# Mutating a minibinder against a CheW-like protein

The target was a CheW-like domain-containing protein from Gammaproteobacteria: MEQLVEKGICFRLGDERYVHPLSTVKEILSYQSPAPVPGASPGVEGMIDVRGHMVTVLYGSHLLSLDPNQCEAEGHIVVLDLPTGYFGIRVESVDQVIDLPSDNETQSLEYRNHECIQGTMQRDNELYILVDFSDYCSALN

The starting binder had 88 residues: SSLEEAVEFFLSREGEEDEEEREEKGESVLERAEEEGLSEEVREEILYALAFVRYDPNEEFAESQIEELADDLSEEQVEAIREIIRDN

Predicted starting complex, target first:
């Protein structure tokens, strides 16, 4: 059975490029400061109201275990539409939509055992880190 | 086809307009893109940009998509893409 070519959205954090599956992405927003949520899980910045929908905003740097002091502030929020709710991933920039690699084109990161990281790929001599935040975000509820 | 997948993605997104209005916008966008001589690949990118940028008043995502296309396009084609996105 031939698989359909899926799309991903490219974003940047720190000095790295990342790609997240597009199928769960609802929208992309310029950063707006979330309202704090008392008792929120680590990595949750707060909540924003997007046209009547509450979106839980998380630091992308936290999800990827990056040093927040080495990531630029302000940027964009990639909004995910998941069965458990809306989640916003704060990233530095969002670049473009590209084709996701097939399983044959993906290299595993053997030395990076991280729950959100799926692997890597090369495109146009650039290294992309493949990520999927869906399981992490869904588990927060 | 890849274009058909982009159309399905655009039509499946929830938004402010109803399903009929969204279908009409998609058809209009593709007609204008064809009239401007834009390739199917460019039409795909326009649909992906519209699926997101209409909720983002800063238009930053749309410009990033356009910049990735610009190396292969004339200045007139780039401006046509901007007009199509701006109008929809």
């Amino acid at each position: 059975m031939e698989q359909l070519v899926e799309k991903g959205i490219c974003f940047r954090l720190g000095d790295e490029r990342y790609v997240h599956p597009l199928s769960t992405v609802k929208e992309i927003l310029s950063y707006q400061s979330p309202a704090p949520v008392p008792g929120a899980s680590p990595g949750v910045e707060g909540m924003i109201d997007v046209r009547g929908h509450m979106v839980t905003v998380l630091y992308g740097s936290h999800l990827l275990s990056l040093d927040p002091n080495q990531c630029e502030a302000e940027g964009h929020i990639v909004v995910l539409d998941l069965p458990t709710g809306y989640f916003g991933i704060r990233v530095e920039s969002v670049d473009q939509v590209i084709d996701l690699p097939s399983d044959n084109e993906t290299q595993s990161l053997e030395y990076r055992n991280h729950e959100c990281i799926q692997g890597t790929m090369q495109r146009d001599n650039e290294l992309y880190i493949l990520v999927d935040f869906s399981d992490y975000c869904s588990a927060l509820n | 086809s890849s274009l058909e997948e982009a159309v399905e993605f655009f039509l499946s997104r929830e938004g402010e307009e109803d399903e009929e209005e969204r279908e009409e916008k998609g058809e209009s966008v593709l007609e204008r893109a064809e009239e401007e001589g834009l390739s199917e690949e460019v039409r795909e990118e326009i649909l992906y940009a519209l699926a997101f940028v209409r909720y983002d008043p800063n238009e930053e995502f749309a410009e990033s998509q356009i910049e990735e296309l610009a190396d292969d396009l004339s200045e007139e084609q780039v401006e046509a893409i901007r007009e199509i996105i701006r109008d929809n």

The site lay mostly on the target's strands, where hydrophobic Ile9, Leu22, Val25, Ile28, Val94 and Val97 mixed with polar Glu27, Ser30, His76, Asp95 and Gln96. The binder met it with helices 1, 3 and 4 and nearby loops.

All structures and binding effects here were computed rather than measured, and may be mistaken. Each step mutated the current lead, the best design up to that point.

## Step 1. F52Y/E60F/F61Y/S64D

Carrying F52Y/E60F/F61Y/S64D, the modelled complex appeared less stable than the starting one. Binder Phe52 had rested against target Leu22, Val25, Glu27 and Ile28, and binder Phe61 against target Ile9, Ile28 and Val94. Burying tyrosine hydroxyls among these mostly nonpolar neighbours may have been costly, but with four mutations and no reliable structure, the cause stayed open.

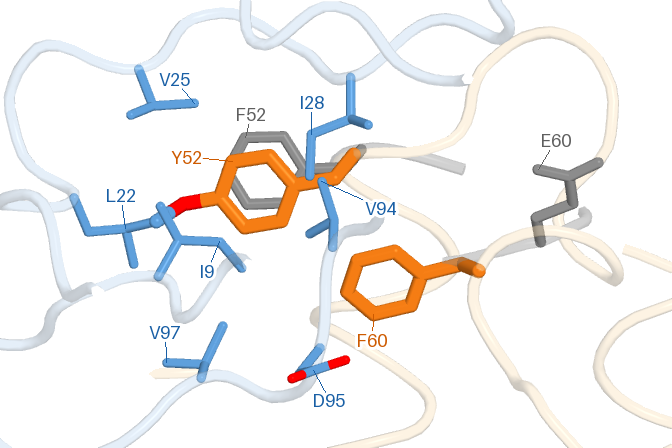
F52Y and E60F with target residues including Leu22, Ile28 and Val94; old side chains are gray, new ones orange and target residues blue. Only one of the repeated predictions is pictured each time, with dashes for its possible hydrogen bonds; the text follows the consensus of the predictions, so the two can differ.

## Step 2. E5D/E16S/E44I/E60L

The predicted binding outcome for E5D/E16S/E44I/E60L, compared with the current lead, was a loss. Binder Glu5 had touched target Leu4, and binder Glu60 had hydrogen-bonded to target His76, while the other two positions made little contact. Aspartate shortens the reach and leucine cannot form that bond, though the variant's placement was too uncertain to support either explanation.

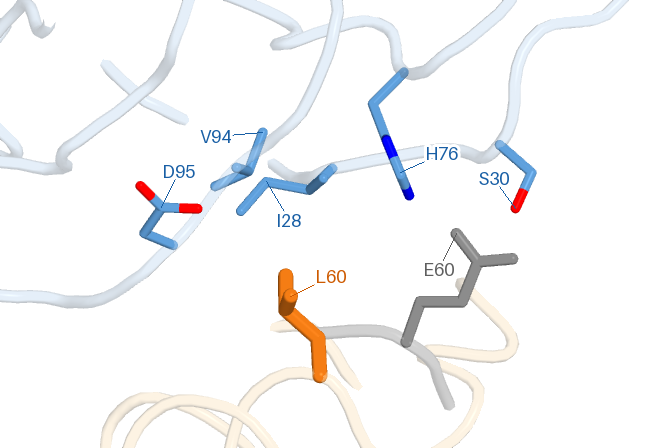
E60L, overlaid on the earlier pose, with target Ile28, Ser30 and His76.

## Step 3. R13Y/E14N/D56A/E60M

Calculations indicated that R13Y/E14N/D56A/E60M disfavored complex formation. Two replaced binder residues had made hydrogen bonds: Arg13, in a loop, to the backbone of target Val25, and Glu60 to target His76. Disturbing these was a possible cause, but no dependable model of the complex emerged.

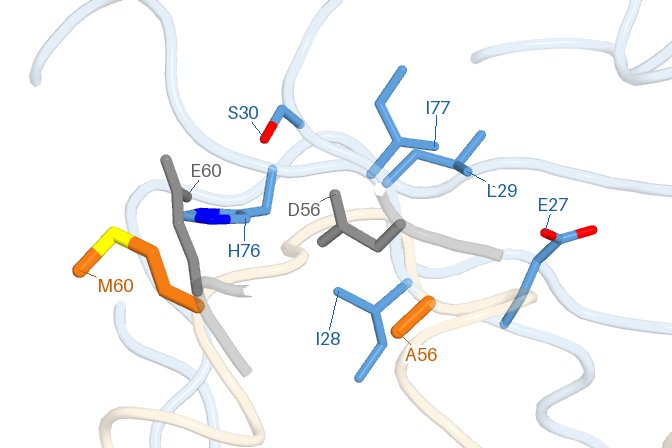
E60M and D56A, overlaid on the earlier pose, with target Ile28, Ser30 and His76.

## Step 4. D56S

D56S, when placed in the current lead, left predicted binding about where it was. The binder's loop aspartate had grazed target Ile28 and Ser30, and serine similarly grazed Ile28 and Leu29. Binder Glu60 also lost hold of target His76, suggesting that this contact was dispensable. The mutation was not kept.

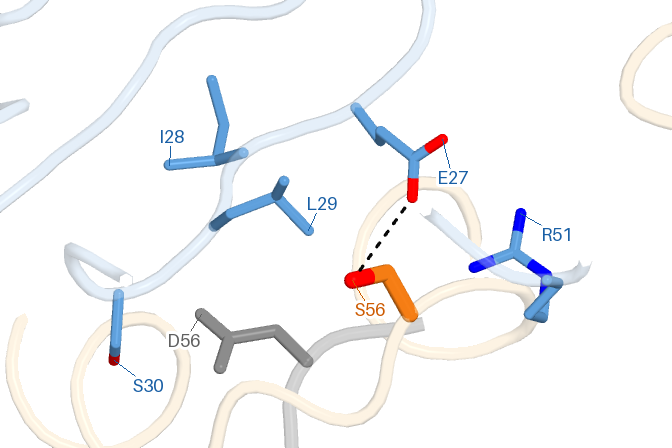
D56S with target Ile28, Leu29 and Ser30.

## Step 5. F52K/Q65L

With F52K/Q65L adopted, the target was expected to be held more weakly. Lysine put a charge where binder Phe52, on helix 3, had covered hydrophobic target residues, and taking a charge out of water is expensive. That was a plausible cause, but the binding geometry was unresolved, and binder Gln65, which had touched target Gln96, changed too.

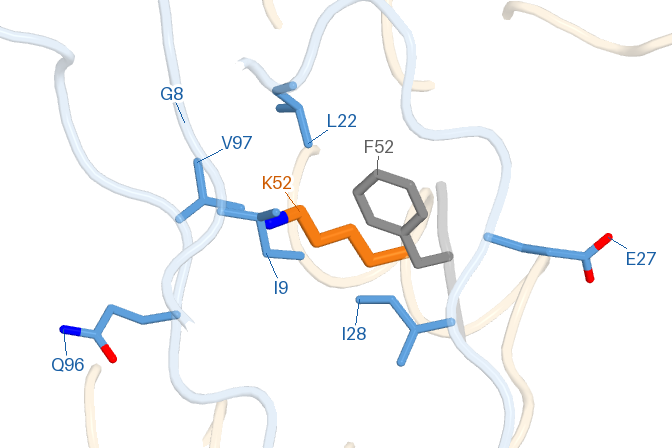
F52K, overlaid on the earlier pose, with target Ile9, Leu22 and Ile28.

## Step 6. E68F

In the E68F variant, predicted recognition of the target was about equal to that of the current lead. Binder Glu68, on helix 4, had leaned on target Gln96. An aromatic ring offered no evident advantage there, and its contacts could not be assigned reliably.

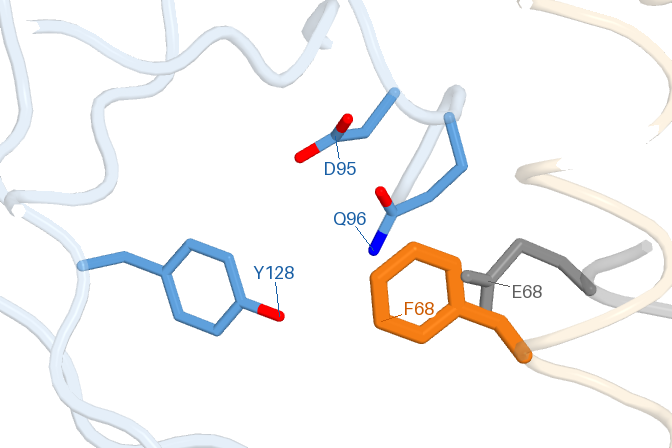
E68F with target Asp95, Gln96 and Tyr128.

## Step 7. E16M/E44H

Carrying E16M/E44H, the modelled complex appeared less stable than the current lead's. Binder Glu16 had no lasting partner, and Glu44 only brushed target Lys7. Removing negative charge may have weakened attraction to that lysine, but the variant was not placed with confidence and the contacts explained little. The starting design remained the lead.

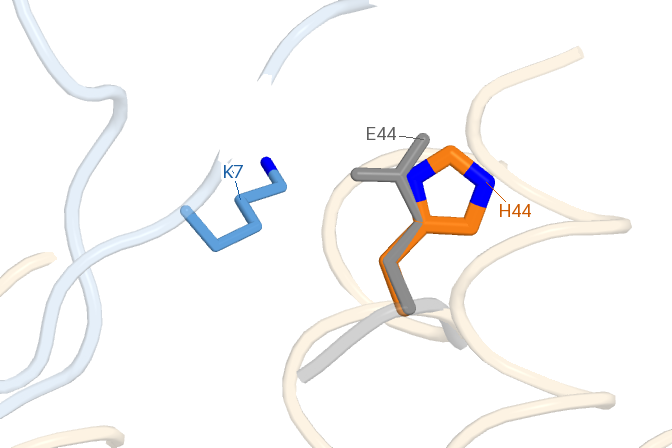
E44H with target Lys7.

## Step 8. E45Q/D56S/N58D/E60G

For E45Q/D56S/N58D/E60G, the computed binding outcome against the current lead was a gain. On binder helix 3, Glu45 had scarcely reached target Val97, whereas Gln45 lay against target Gln96 and hydrogen-bonded to the Val97 backbone. An amide, unlike a carboxylate, can donate a hydrogen bond as well as accept one.

In the binder loop, Ser56 now bonded to the backbone of target Ile28, and Asp58 kept asparagine's bond to target Ser30 while adding close contact. Binder Gly60 gave up the bond to target His76. Elsewhere, binder Glu5 and Glu68 gained salt bridges to target Lys7 and Arg12, respectively, while packing against target Asp95 and Gln96 by binder Ser64 and Gln65 lapsed. D56S alone had been neutral, so the gain apparently needed at least one other mutation. All four were carried forward.

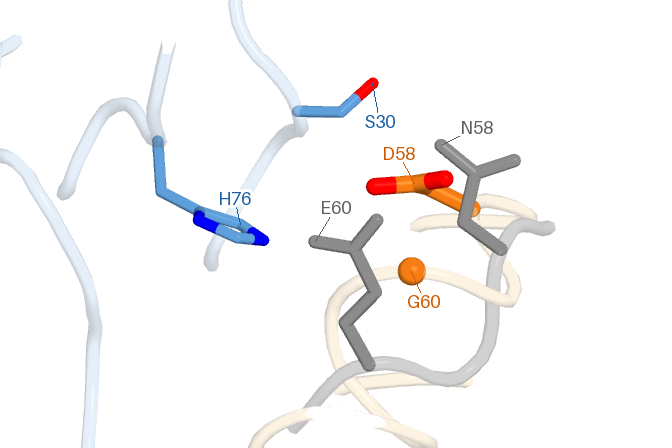
E60G and N58D with target Ser30 and His76.

## Step 9. F52E

Calculations indicated that F52E strongly disfavored complex formation. Although no trustworthy structure resulted, this single mutation isolated binder position 52. Glutamate probably sacrificed the ring's packing against target Leu22, Val25 and Ile28 while bringing a like charge toward target Glu27.

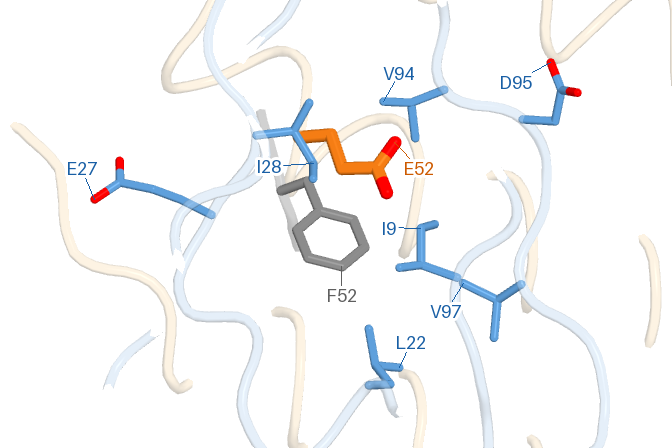
F52E with target Leu22, Glu27 and Ile28.

## Step 10. Y55Q/Q65F

Y55Q/Q65F, when placed in the current lead, produced a large favorable shift in predicted binding. Binder Tyr55 had used its backbone to bond to target Arg51; Gln55 instead hydrogen-bonded to the backbone of target Lys26 and lay along Glu27. On helix 4, binder Gln65 had only skimmed target Asp95 and Gln96, whereas Phe65 covered both and Val94.

Even polar residues offer carbon surface to a broad ring, which may explain the fit, although neither mutation was tested alone. Binder Ser64 traded its bond to the target Val94 backbone for contact with Asp95, and binder Glu68 lost its bridge to target Arg12. This variant became the current lead.

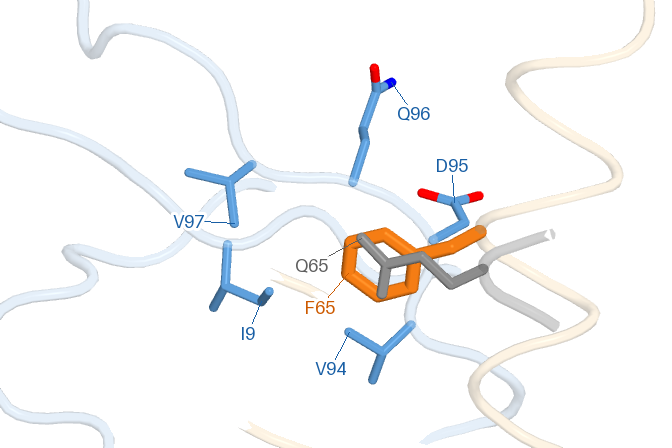
Q65F with target Val94, Asp95 and Gln96.

## Step 11. Q45G/S64I

Had Q45G/S64I been adopted, the predicted hold on the target would have been far weaker. Glycine removed the binder side chain that had engaged target Gln96 and the Val97 backbone, and it tends to loosen helices. Isoleucine may also have crowded target Asp95, where the small binder Ser64 had fitted. Without a credible pose, both ideas remained conjecture.

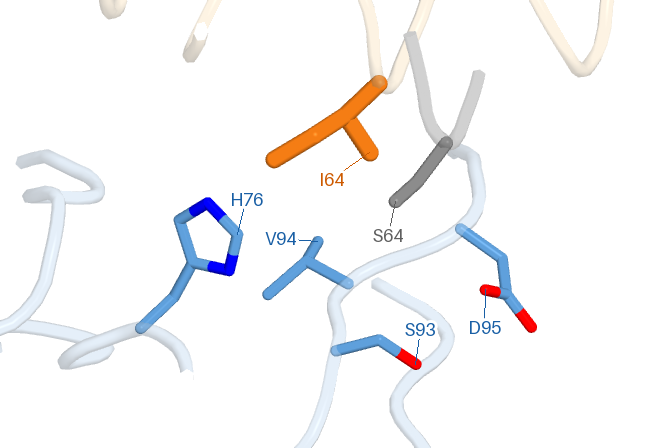
S64I with target His76, Val94 and Asp95.

## Step 12. D58L/F65L

In the D58L/F65L variant, computed recognition was far poorer than in the current lead. Binder Asp58 had hydrogen-bonded to target Ser30 and His76, but leucine found no stable partner. Binder Leu65 only grazed target Asp95 and Gln96, and binder Gln55 lost its bond to the target Lys26 backbone. Losing polar anchors and aromatic packing together probably accounted for the large drop.

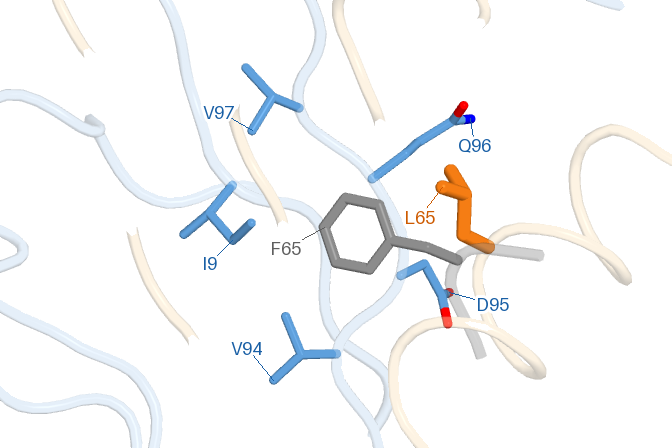
F65L with target Val94, Asp95 and Gln96.

## Step 13. E5N/F65M

Carrying E5N/F65M, the predicted complex appeared less stable than the current lead's. On binder helix 1, neutral Asn5 still touched target Lys7 but could not keep glutamate's salt bridge. Binder Met65 made only glancing contact with target Val94 and Asp95, suggesting that a flexible chain replaced the flat ring poorly. Either change could have contributed.

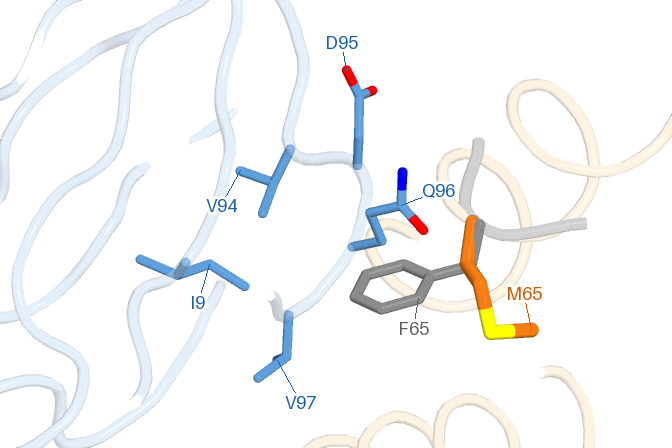
F65M with target Val94, Asp95 and Gln96.

## Step 14. E40D/S56A/F65M/E68N

The modelled binding outcome for E40D/S56A/F65M/E68N, relative to the current lead, was a loss. Binder position 40 stayed off the interface, while Ala56 lacked the hydroxyl that, in this lead, bonded to target Glu27. Binder Met65 packed only against target Gln96. Binder Asn68 gave up a salt bridge to target Arg17 but hydrogen-bonded to Gln96. The blame could not be apportioned, though replacing the ring at 65 again accompanied a decline.

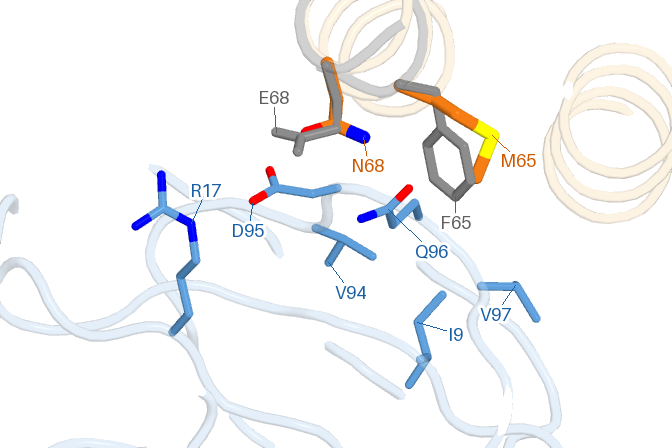
F65M and E68N with target Arg17, Asp95 and Gln96.

## Step 15. F61L

Calculations indicated that F61L favored complex formation. On helix 4, binder Phe61 had contacted target Ile28 and His76; leucine kept Ile28 and met Val94 instead. Binder Phe52 also reached target Ile9. The smaller, branched side chain may have let these hydrophobic surfaces settle together more closely. F61L joined the current lead.

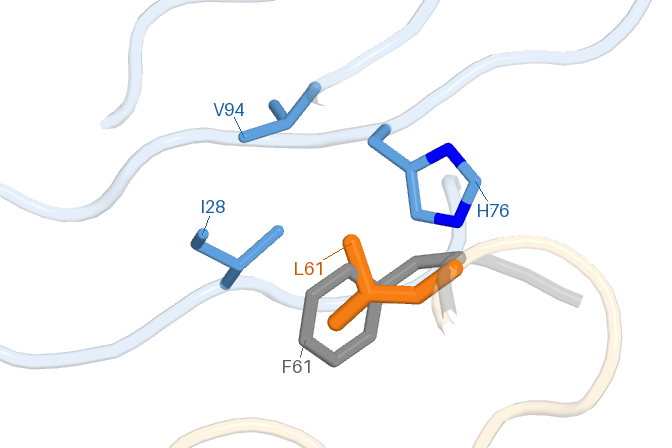
F61L with target Ile28, His76 and Val94.

## Step 16. E35R/V42A

E35R/V42A, when introduced into the current lead, shifted predicted binding sharply for the worse. Neither binder Glu35, on helix 2, nor Val42, on helix 3, had made persistent target contact, and the variant could not be reliably positioned. Contacts did not explain the result; an effect on the binder's fold or charge was possible.

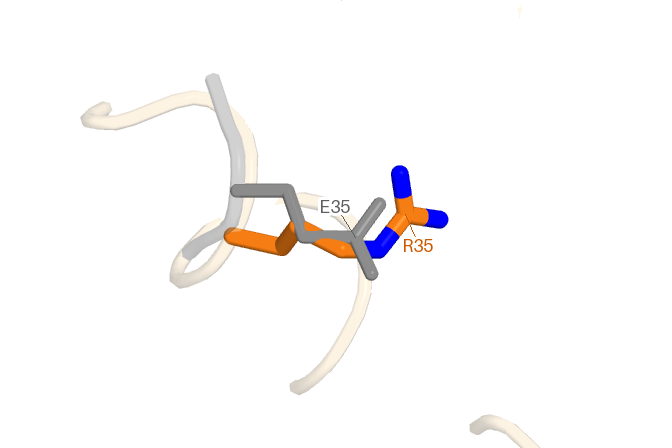
E35R, overlaid on the earlier pose, with no target residue close enough to draw.

## Step 17. Q45N/E68N

With Q45N/E68N in place, the target was predicted to be held more weakly. The shorter binder Asn45 still bonded to the target Val97 backbone. Binder Asn68 kept a bond to target Gln96 but lost the salt bridges that glutamate made in this lead to target Arg12 and Arg17. More distant contacts also lapsed, including binder Glu5 with target Lys7 and binder Phe52 with target Ile9, suggesting a shift in how the binder sat.

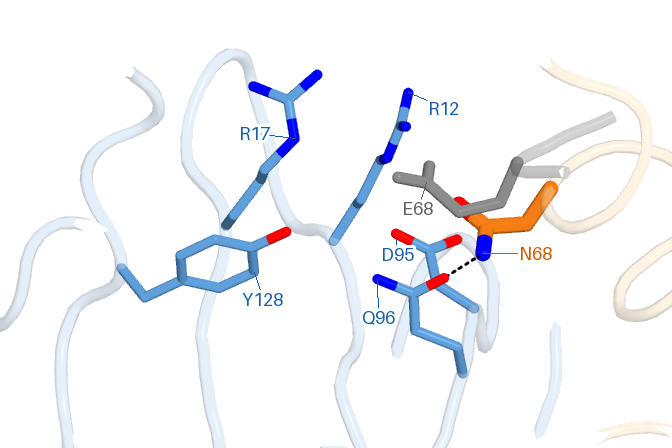
E68N with target Arg12, Arg17 and Gln96.

## Step 18. V42A/D72S

In the V42A/D72S variant, modelled recognition roughly matched that of the current lead, which was retained. Neither binder position engaged the target steadily, before or after. The tolerance of V42A here pointed toward E35R as the problem in step 16, although E35R was never tested alone.

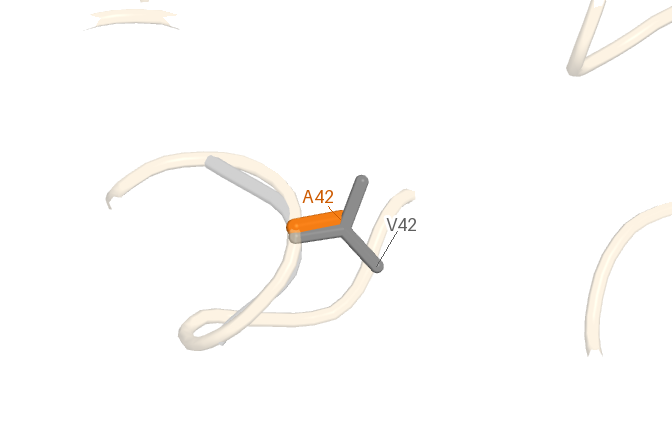
V42A, with no target residue close enough to draw.

## Step 19. E68N

Carrying E68N alone, the computed complex appeared about as stable as the current lead's, and the mutation was not kept. Asparagine preserved contact with target Asp95 and Gln96. Losing the bridges to target Arg12 and Arg17 may have been offset by relief from repulsion with Asp95. This result implicated Q45N, alone or in combination, in the loss at step 17.

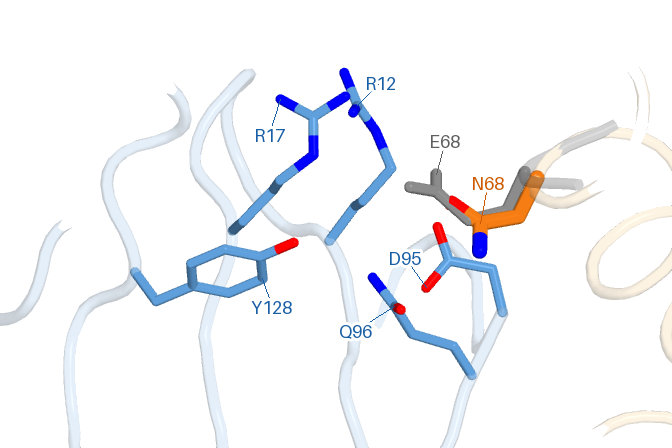
E68N with target Arg12, Arg17 and Asp95.

## The final design and what the target wants

The best design, from step 15, carried E45Q/Y55Q/D56S/N58D/E60G/F61L/Q65F and was predicted to bind far better than the start.

Final sequence: SSLEEAVEFFLSREGEEDEEEREEKGESVLERAEEEGLSEEVREQILYALAFVRQSPDEGLAESFIEELADDLSEEQVEAIREIIRDN

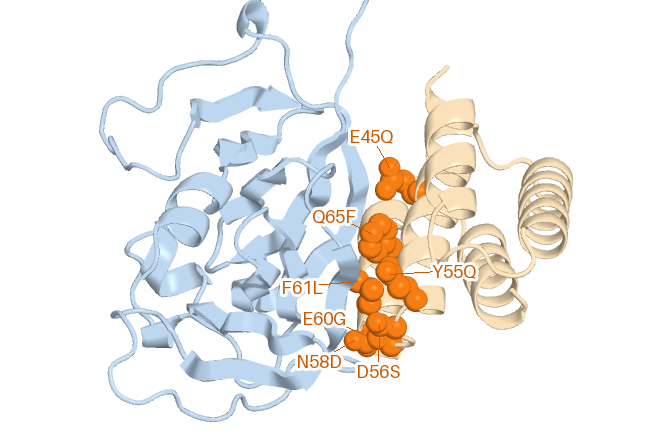
The final complex, with the target pale blue, the binder pale orange and side chains that differ from the start as orange spheres.

The predictions favored a hydrophobic centre on the binder: Phe52 against target Ile9, Leu22, Val25 and Ile28, the smaller Leu61 against target Ile28 and Val94, and aromatic Phe65 across target Val94 to Gln96. Single mutations supported the choices at 52 and 61, while the evidence for 65 came from combinations.

Around this centre, they favored polar binder residues, many reaching the target's backbone. Arg13 bonded to target Val25 and Lys26, Gln45 to target Val97, Gln55 to target Lys26, Ser56 to target Glu27, and Asp58 to target Ser30 and His76. Binder Glu5 and Glu41 paired with target Lys7 and Arg123, respectively, while binder position 68 accepted glutamate or asparagine.

The clearest thing to avoid was a charge at binder position 52. With less certainty, since the mutations came in groups, the predictions also disfavored shortening binder Gln45, replacing Phe65 with leucine or methionine, making Asp58 or Ser64 large and hydrophobic, and placing arginine at position 35.